Target, acyl-CoA hydrolase: MNSSEPVIRITLLPRDTNSQGTIFGGVILSYIDIAGAIEAHRRTRMERFVTVAMREVIFHHPVFVGDLVSFYTETVRIGTTSITVRVTVEAERLTKIGERVRVTEAEVVYVAVDEKGRKTPIKLPDEKARVESADHTSAPERNVSEV

Starting design, a 68-residue minibinder: MTREEMRKMLEEYIEYFEKNKDKMSEAKRSLLEFFLAQAQWLLDNGAEKDIIDFVLEEILEEIEEFEQ

The two are predicted to dock like this:
Amino acid sequence: MNSSEPVIRITLLPRDTNSQGTIFGGVILSYIDIAGAIEAHRRTRMERFVTVAMREVIFHHPVFVGDLVSFYTETVRIGTTSITVRVTVEAERLTKIGERVRVTEAEVVYVAVDEKGRKTPIKLPDEKARVESADHTSAPERNVSEV
Amino acid sequence: MTREEMRKMLEEYIEYFEKNKDKMSEAKRSLLEFFLAQAQWLLDNGAEKDIIDFVLEEILEEIEEFEQ
């Protein structure tokens, strides 16, 4: 897993747009959430996460119907019960092939839970992966995982 | 805080959002819609209270940021 390959690459449909052909921000946030959860699963092999925060959300540019939209992920931090994922969204414009623009970015915080919805410790399959994630410790200080 | 107090707080946040959403940026509106729905789902499904509390605090922070 690395940030040079997108977790999601998709072309969005007209039904996701307003009358001017701009994709609704809520649709983009939904894909950001999905992309981050995929990263969380890949890093931890755990299947159940609750999204508890999205921080530093920046909508730089609109997304238009026909754009090829790519969602890139990078694990920022893995705490006791939480994982923070940075999601970067790029669009390649339909009308200018090869023109890529950073359209959105966010940091998403997920809490790992069991089948009953209770917080559960994150256990990494490879401690080497934990060391790499620890280098990205800029997540905000509201501590769901550090109780 | 009890679950009933959390539900009442969420109802107040939903009312606030519905009253003010037309004044919000697309980003703020989208983010609040997401977390209001998340908080409601967590309450309806009996999620652990500190998880619900964290999401309610996220909603409050977004509201306070909008008010500044």

The site centres on a target strand running from Val50 to Arg55. On one side lie the target's Phe59 and a helix bearing Gly25, Leu29 and Asp33; on the other is a loop spanning Lys116 to Lys119. The binder covers this surface with its second and third helices and the loop between them. All structures and effects on binding are computed rather than measured. Each candidate is compared with its parent, the best design up to that point.

## Candidate 1: position 34

Changing phenylalanine 34 to valine, in the binder's second helix, makes predicted affinity fall sharply. The parent's ring lies against target Asp33, Thr51 and Met54, whereas the variant cannot be placed reliably. Valine is probably too short to span the target's helix and strand. Phe34 stays.

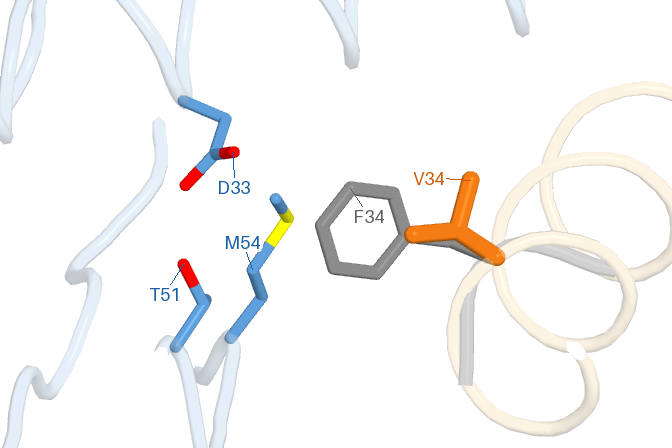
Phenylalanine 34 (gray) to valine (orange), laid onto the parent's pose, with target Asp33, Thr51 and Met54 in blue. Only one of the repeated predictions is pictured each time, with dashes for its possible hydrogen bonds; the description keeps to bonds found in a majority of the models.

## Candidate 2: position 26

Glutamate 26 to glutamine, in the same helix, gives a much poorer predicted binder. Glutamate hydrogen-bonds to the backbone of target Gly25 and touches Phe59; glutamine only rests against target Phe24. A negative charge may suit the backbone NH groups at the start of the target helix. Glu26 is kept.

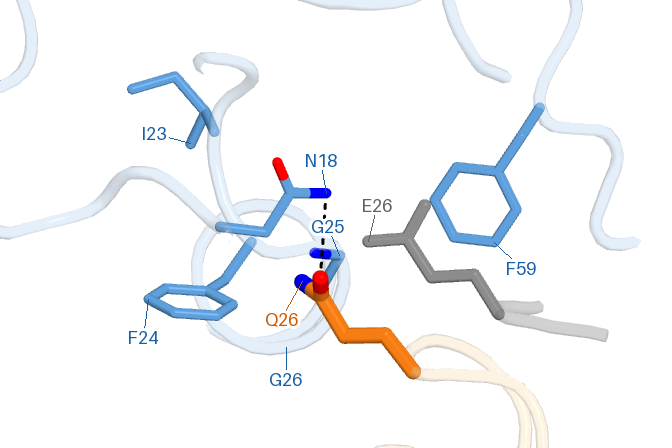
Glutamate 26 to glutamine, near target Phe24, Gly25 and Phe59.

## Candidate 3: positions 38 and 54

With glutamine 38 changed to lysine in the second helix and phenylalanine 54 to leucine in the third, the design is predicted to bind more tightly. Position 38 trades a hydrogen bond to the target's Thr51 backbone for glancing contacts with Asp33 and Thr51. Leu54 still touches target Val52, but not Arg142 or Val144. Binder Glu61 gains a salt bridge to target Arg55, while binder Glu48 loses hold of target Lys119. Neither change can be credited alone, and both carry forward.

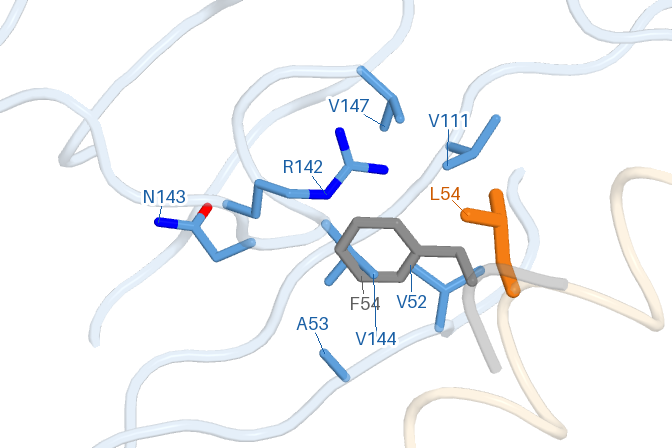
Phenylalanine 54 to leucine, near target Val52, Arg142 and Val144.

## Candidate 4: position 35

Phenylalanine 35 to glycine, in the second helix, lowers predicted affinity. Its contacts along target Thr51 to Met54 vanish, as does the bridge from binder Glu61 to target Arg55. Glycine may leave a gap and loosen the helix, so the parent stands.

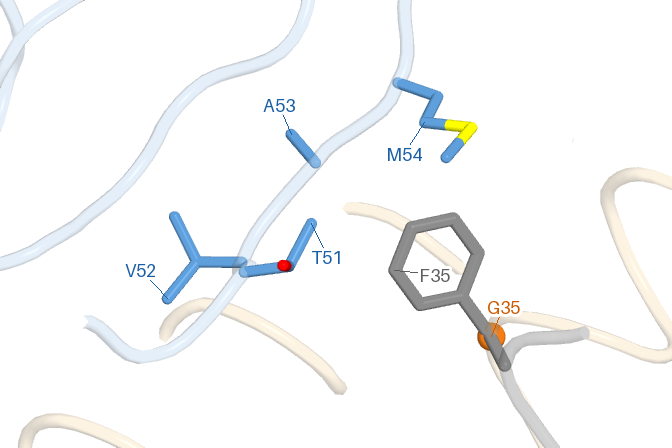
Phenylalanine 35 to glycine, beside target Thr51 to Met54.

## Candidate 5: position 47

Alanine 47 to isoleucine, in the binder's loop, yields a better predicted binder. Alanine has no lasting contact, but isoleucine reaches target Gly117. Binder Glu48 now hydrogen-bonds to the backbone of target Gly117 and Lys119, and binder Ile51 meets target Val111. The larger side chain seems to seat one loop against the other. This becomes the parent.

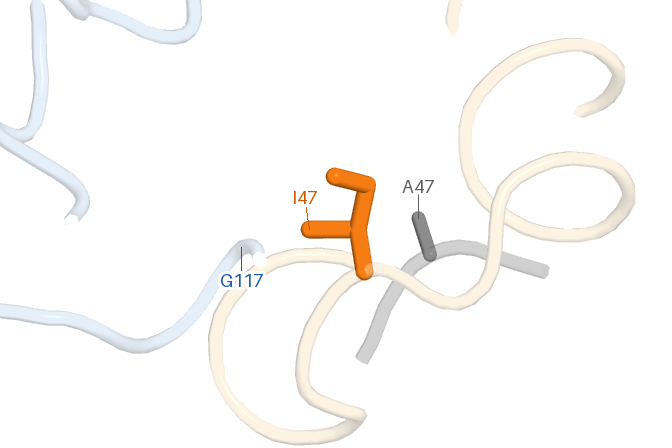
Alanine 47 to isoleucine, beside target Gly117.

## Candidate 6: position 38

When lysine 38 is changed to serine, the design is predicted to bind far more weakly. Serine grazes target Thr51 but misses Asp33, the binder shifts, and its Ile47 leaves target Gly117. Lysine's reach and charge may help hold the binder in position, and it is retained.

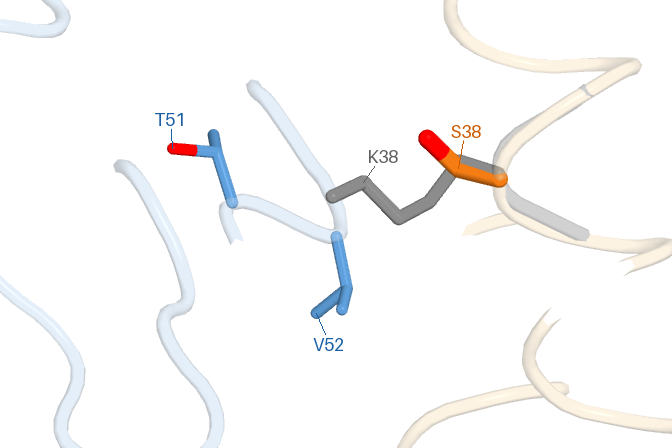
Lysine 38 to serine, with the parent laid onto the new pose, near target Thr51 and Val52.

## Candidate 7: positions 30 and 51

Serine 30 to alanine in the second helix, together with isoleucine 51 to aspartate in the third, leaves predicted affinity much lower. Ala30 touches target Gly25, Leu29 and Phe59 but lacks serine's hydrogen bond to the Gly26 backbone. Asp51 keeps target Val50 and loses Val111 and Lys119. Either the missing bond or a charge among valines could be responsible, despite a new salt bridge from binder Lys38 to target Asp33. Both changes are dropped.

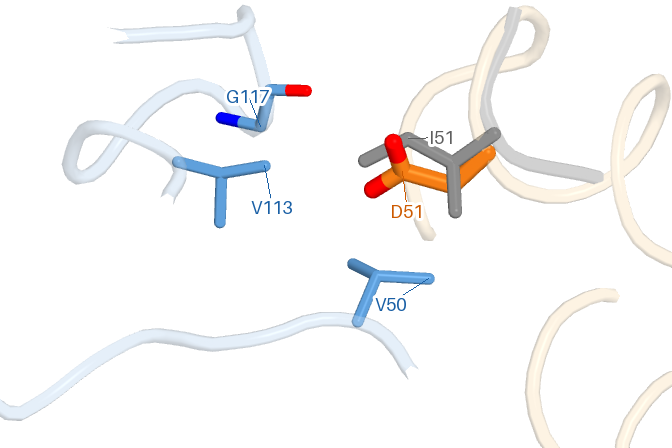
Isoleucine 51 to aspartate, with the parent laid onto the new pose, near target Val50, Val113 and Gly117.

## Candidate 8: position 38

Changing lysine 38 to methionine produces a far poorer predicted binder. Lysine brushes target Asp33 and Thr51, but no dependable binding arrangement emerges with methionine. Because methionine is nearly as long but neutral, the charge near Asp33 probably matters more than those light contacts suggest. Lys38 remains.

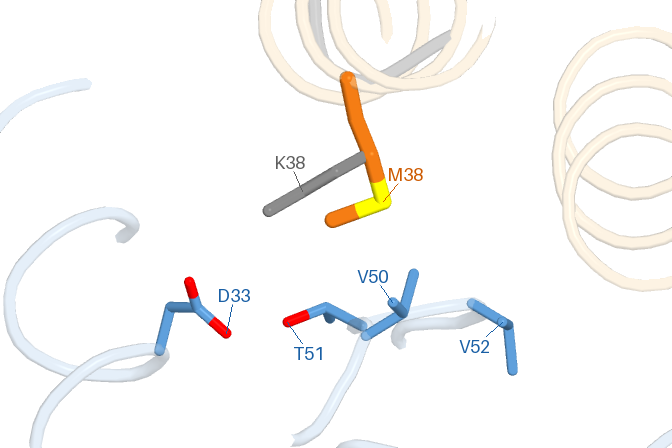
Lysine 38 to methionine, laid onto the parent's pose, near target Asp33 and Thr51.

## Candidate 9: positions 31 and 61

Leucine 31 to phenylalanine in the second helix accompanies glutamate 61 to leucine in the third, and predicted affinity falls. Of Leu31's target partners, Leu29, Met54 and Val57, the ring keeps only Met54. Leu61 forfeits the salt bridge to target Arg55. Either loss might outweigh the hydrogen bond that binder Glu58 gains to the target's Met54 backbone. Neither change is kept.

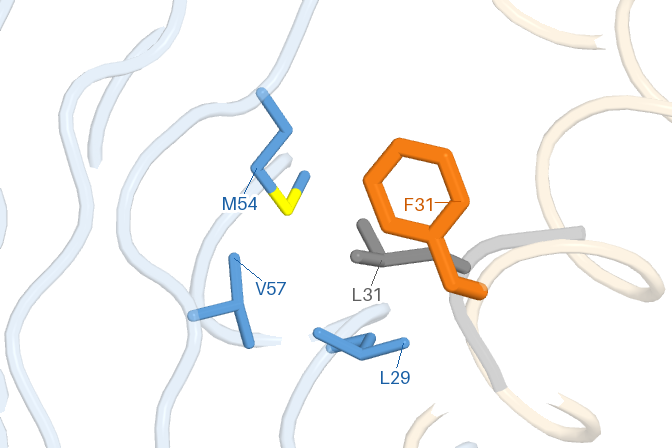
Leucine 31 to phenylalanine, near target Leu29, Met54 and Val57.

## Candidate 10: position 51

With isoleucine 51 changed to tryptophan, the candidate is predicted to bind much more weakly. Isoleucine fits among target Val50, Val111 and Lys119, while the variant's placement is uncertain. The double ring is probably too bulky for this space, and Ile51 stays.

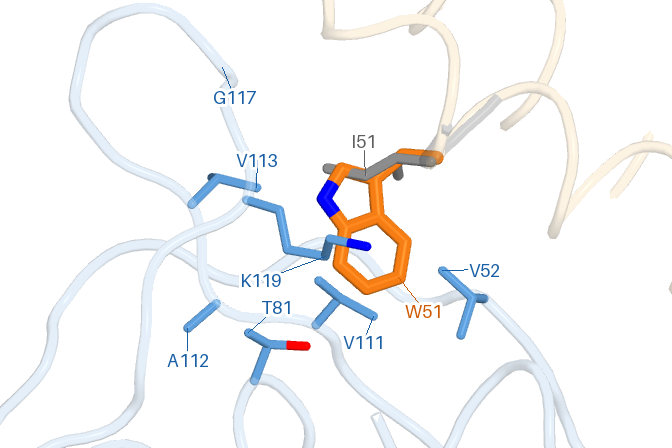
Isoleucine 51 to tryptophan, laid onto the parent's pose, near target Val111, Val113 and Lys119.

## Candidate 11: position 48

Glutamate 48 to glutamine, in the loop, leaves predicted affinity essentially unchanged. Both residues touch target Arg118 and hydrogen-bond to the backbone of Gly117 and Lys119. The negative charge appears dispensable even beside these basic residues. The parent is retained.

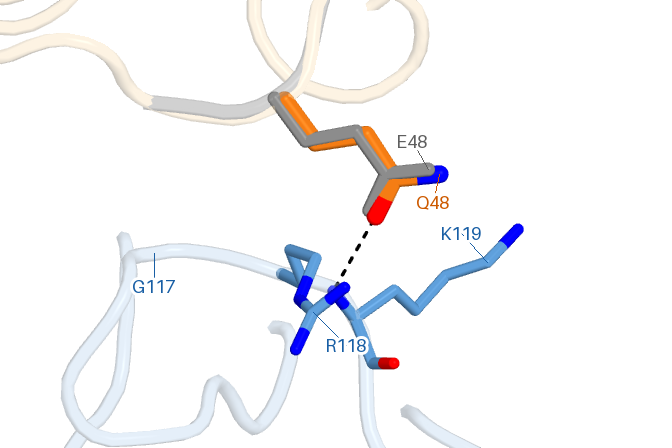
Glutamate 48 to glutamine, beside target Gly117, Arg118 and Lys119.

## Candidate 12: positions 48 and 61

Combining glutamate 48 to leucine with glutamate 61 to glutamine makes predicted affinity fall steeply. Leu48 lies against target Gly117 and Arg118 without the parent's hydrogen bonds, and Gln61 loses the bridge to target Arg55. Since glutamine is tolerated at 48, hydrogen bonding may be what counts there, although the change at 61 could also contribute. Both are discarded.

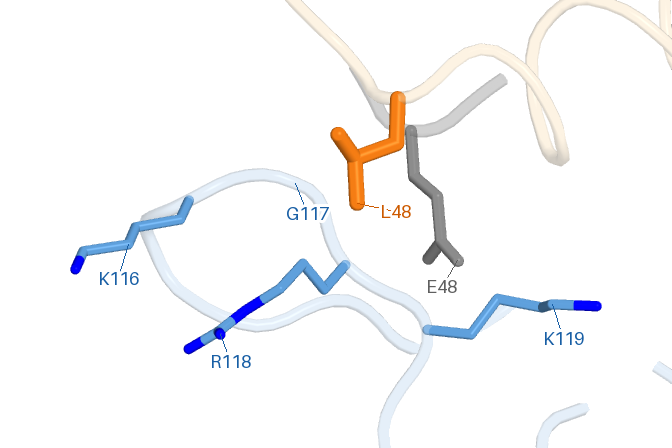
Glutamate 48 to leucine, beside target Lys116 to Lys119.

## Candidate 13: position 47

Changing isoleucine 47 to tyrosine gives a design predicted to bind about as tightly as its parent. Tyrosine keeps target Gly117 and adds Val50, while binder Ile51 loses target Val111. Gain and loss may cancel. Ile47 stays.

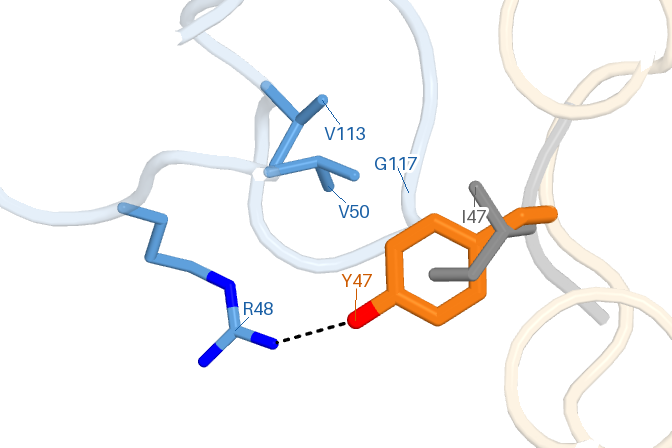
Isoleucine 47 to tyrosine, near target Val50 and Gly117.

## Candidate 14: position 35

On changing phenylalanine 35 to leucine, predicted affinity rises. Leucine only skims target Met54, whereas the ring covers Thr51 to Met54, so its own contacts do not explain the gain. However, binder Lys38 now forms a salt bridge with target Asp33 and settles against Thr51. Leucine may allow this adjustment while supplying bulk and helix stability that glycine lacks. The change carries forward.

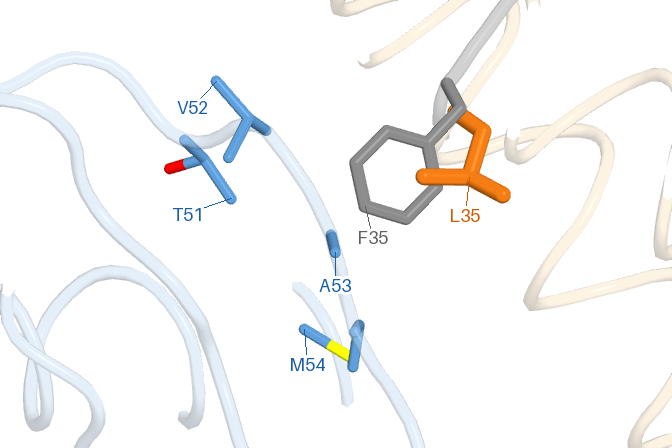
Phenylalanine 35 to leucine, beside target Thr51 to Met54.

## Candidate 15: positions 42 and 47

Leucine 42 to alanine in the second helix, paired with isoleucine 47 to glycine in the loop, gives a much poorer predicted binder. Their respective contacts with target Val50 and Gly117 disappear, along with binder Glu48's hydrogen bonds to the target loop. Trimming both side chains plausibly leaves this end of the interface unsupported. The parent stands.

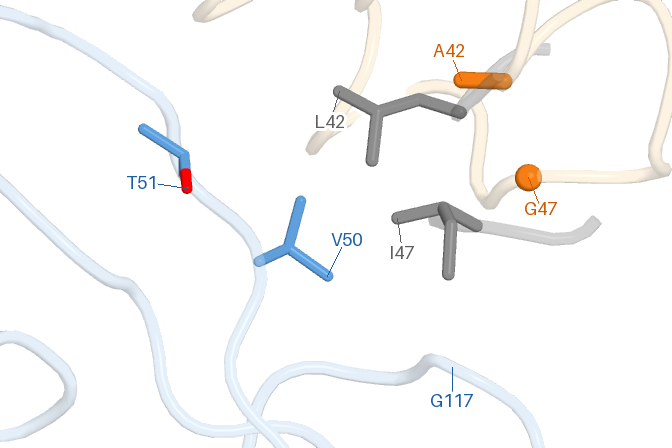
Leucine 42 to alanine and isoleucine 47 to glycine, near target Val50, Thr51 and Gly117.

## Candidate 16: position 42

After a change of leucine 42 to tyrosine, predicted affinity is about the same. Tyrosine keeps target Val50, touches Thr51 and hydrogen-bonds to its backbone, but binder Lys38 loses its own contact with that threonine. The exchange appears even, and Leu42 is kept.

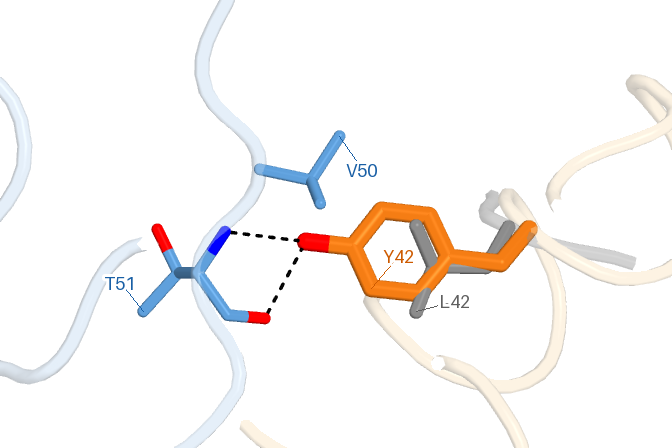
Leucine 42 to tyrosine, beside target Val50 and Thr51.

## The resulting design

The best design overall is candidate 14: MTREEMRKMLEEYIEYFEKNKDKMSEAKRSLLEFLLAKAQWLLDNGIEKDIIDLVLEEILEEIEEFEQ

It carries phenylalanine 35 to leucine, glutamine 38 to lysine, alanine 47 to isoleucine and phenylalanine 54 to leucine. It is predicted to bind far more tightly than the starting design, and its interface is modelled with confidence.

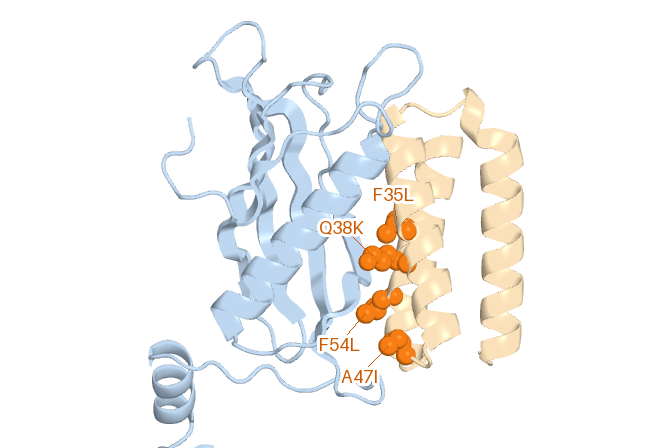
The final complex, with the target pale blue, the binder pale orange and the changed side chains as orange spheres.

Facing the target's helix, the predictions favor glutamate at binder position 26 for the Gly25 backbone, phenylalanine at 34 to span helix and strand, and lysine at 38 opposite Asp33. Along the target's strand, they favor medium-sized hydrophobic side chains. Leucine does better than phenylalanine or glycine at binder position 35, while support for leucine at 31 and 54 comes only from paired changes. An acidic partner for target Arg55, binder Glu58 in the final model, may also help.

Toward the target's loop, the predictions favor substantial side chains at binder positions 42 and 47, both of which tolerate tyrosine, along with glutamate or glutamine at 48 and isoleucine at 51. They argue against removing the charge at 26 or 38, shrinking 34, or crowding 51 with a large ring. Less directly, paired changes warn against aspartate at 51, a nonpolar residue at 48, and trimming 42 and 47 together.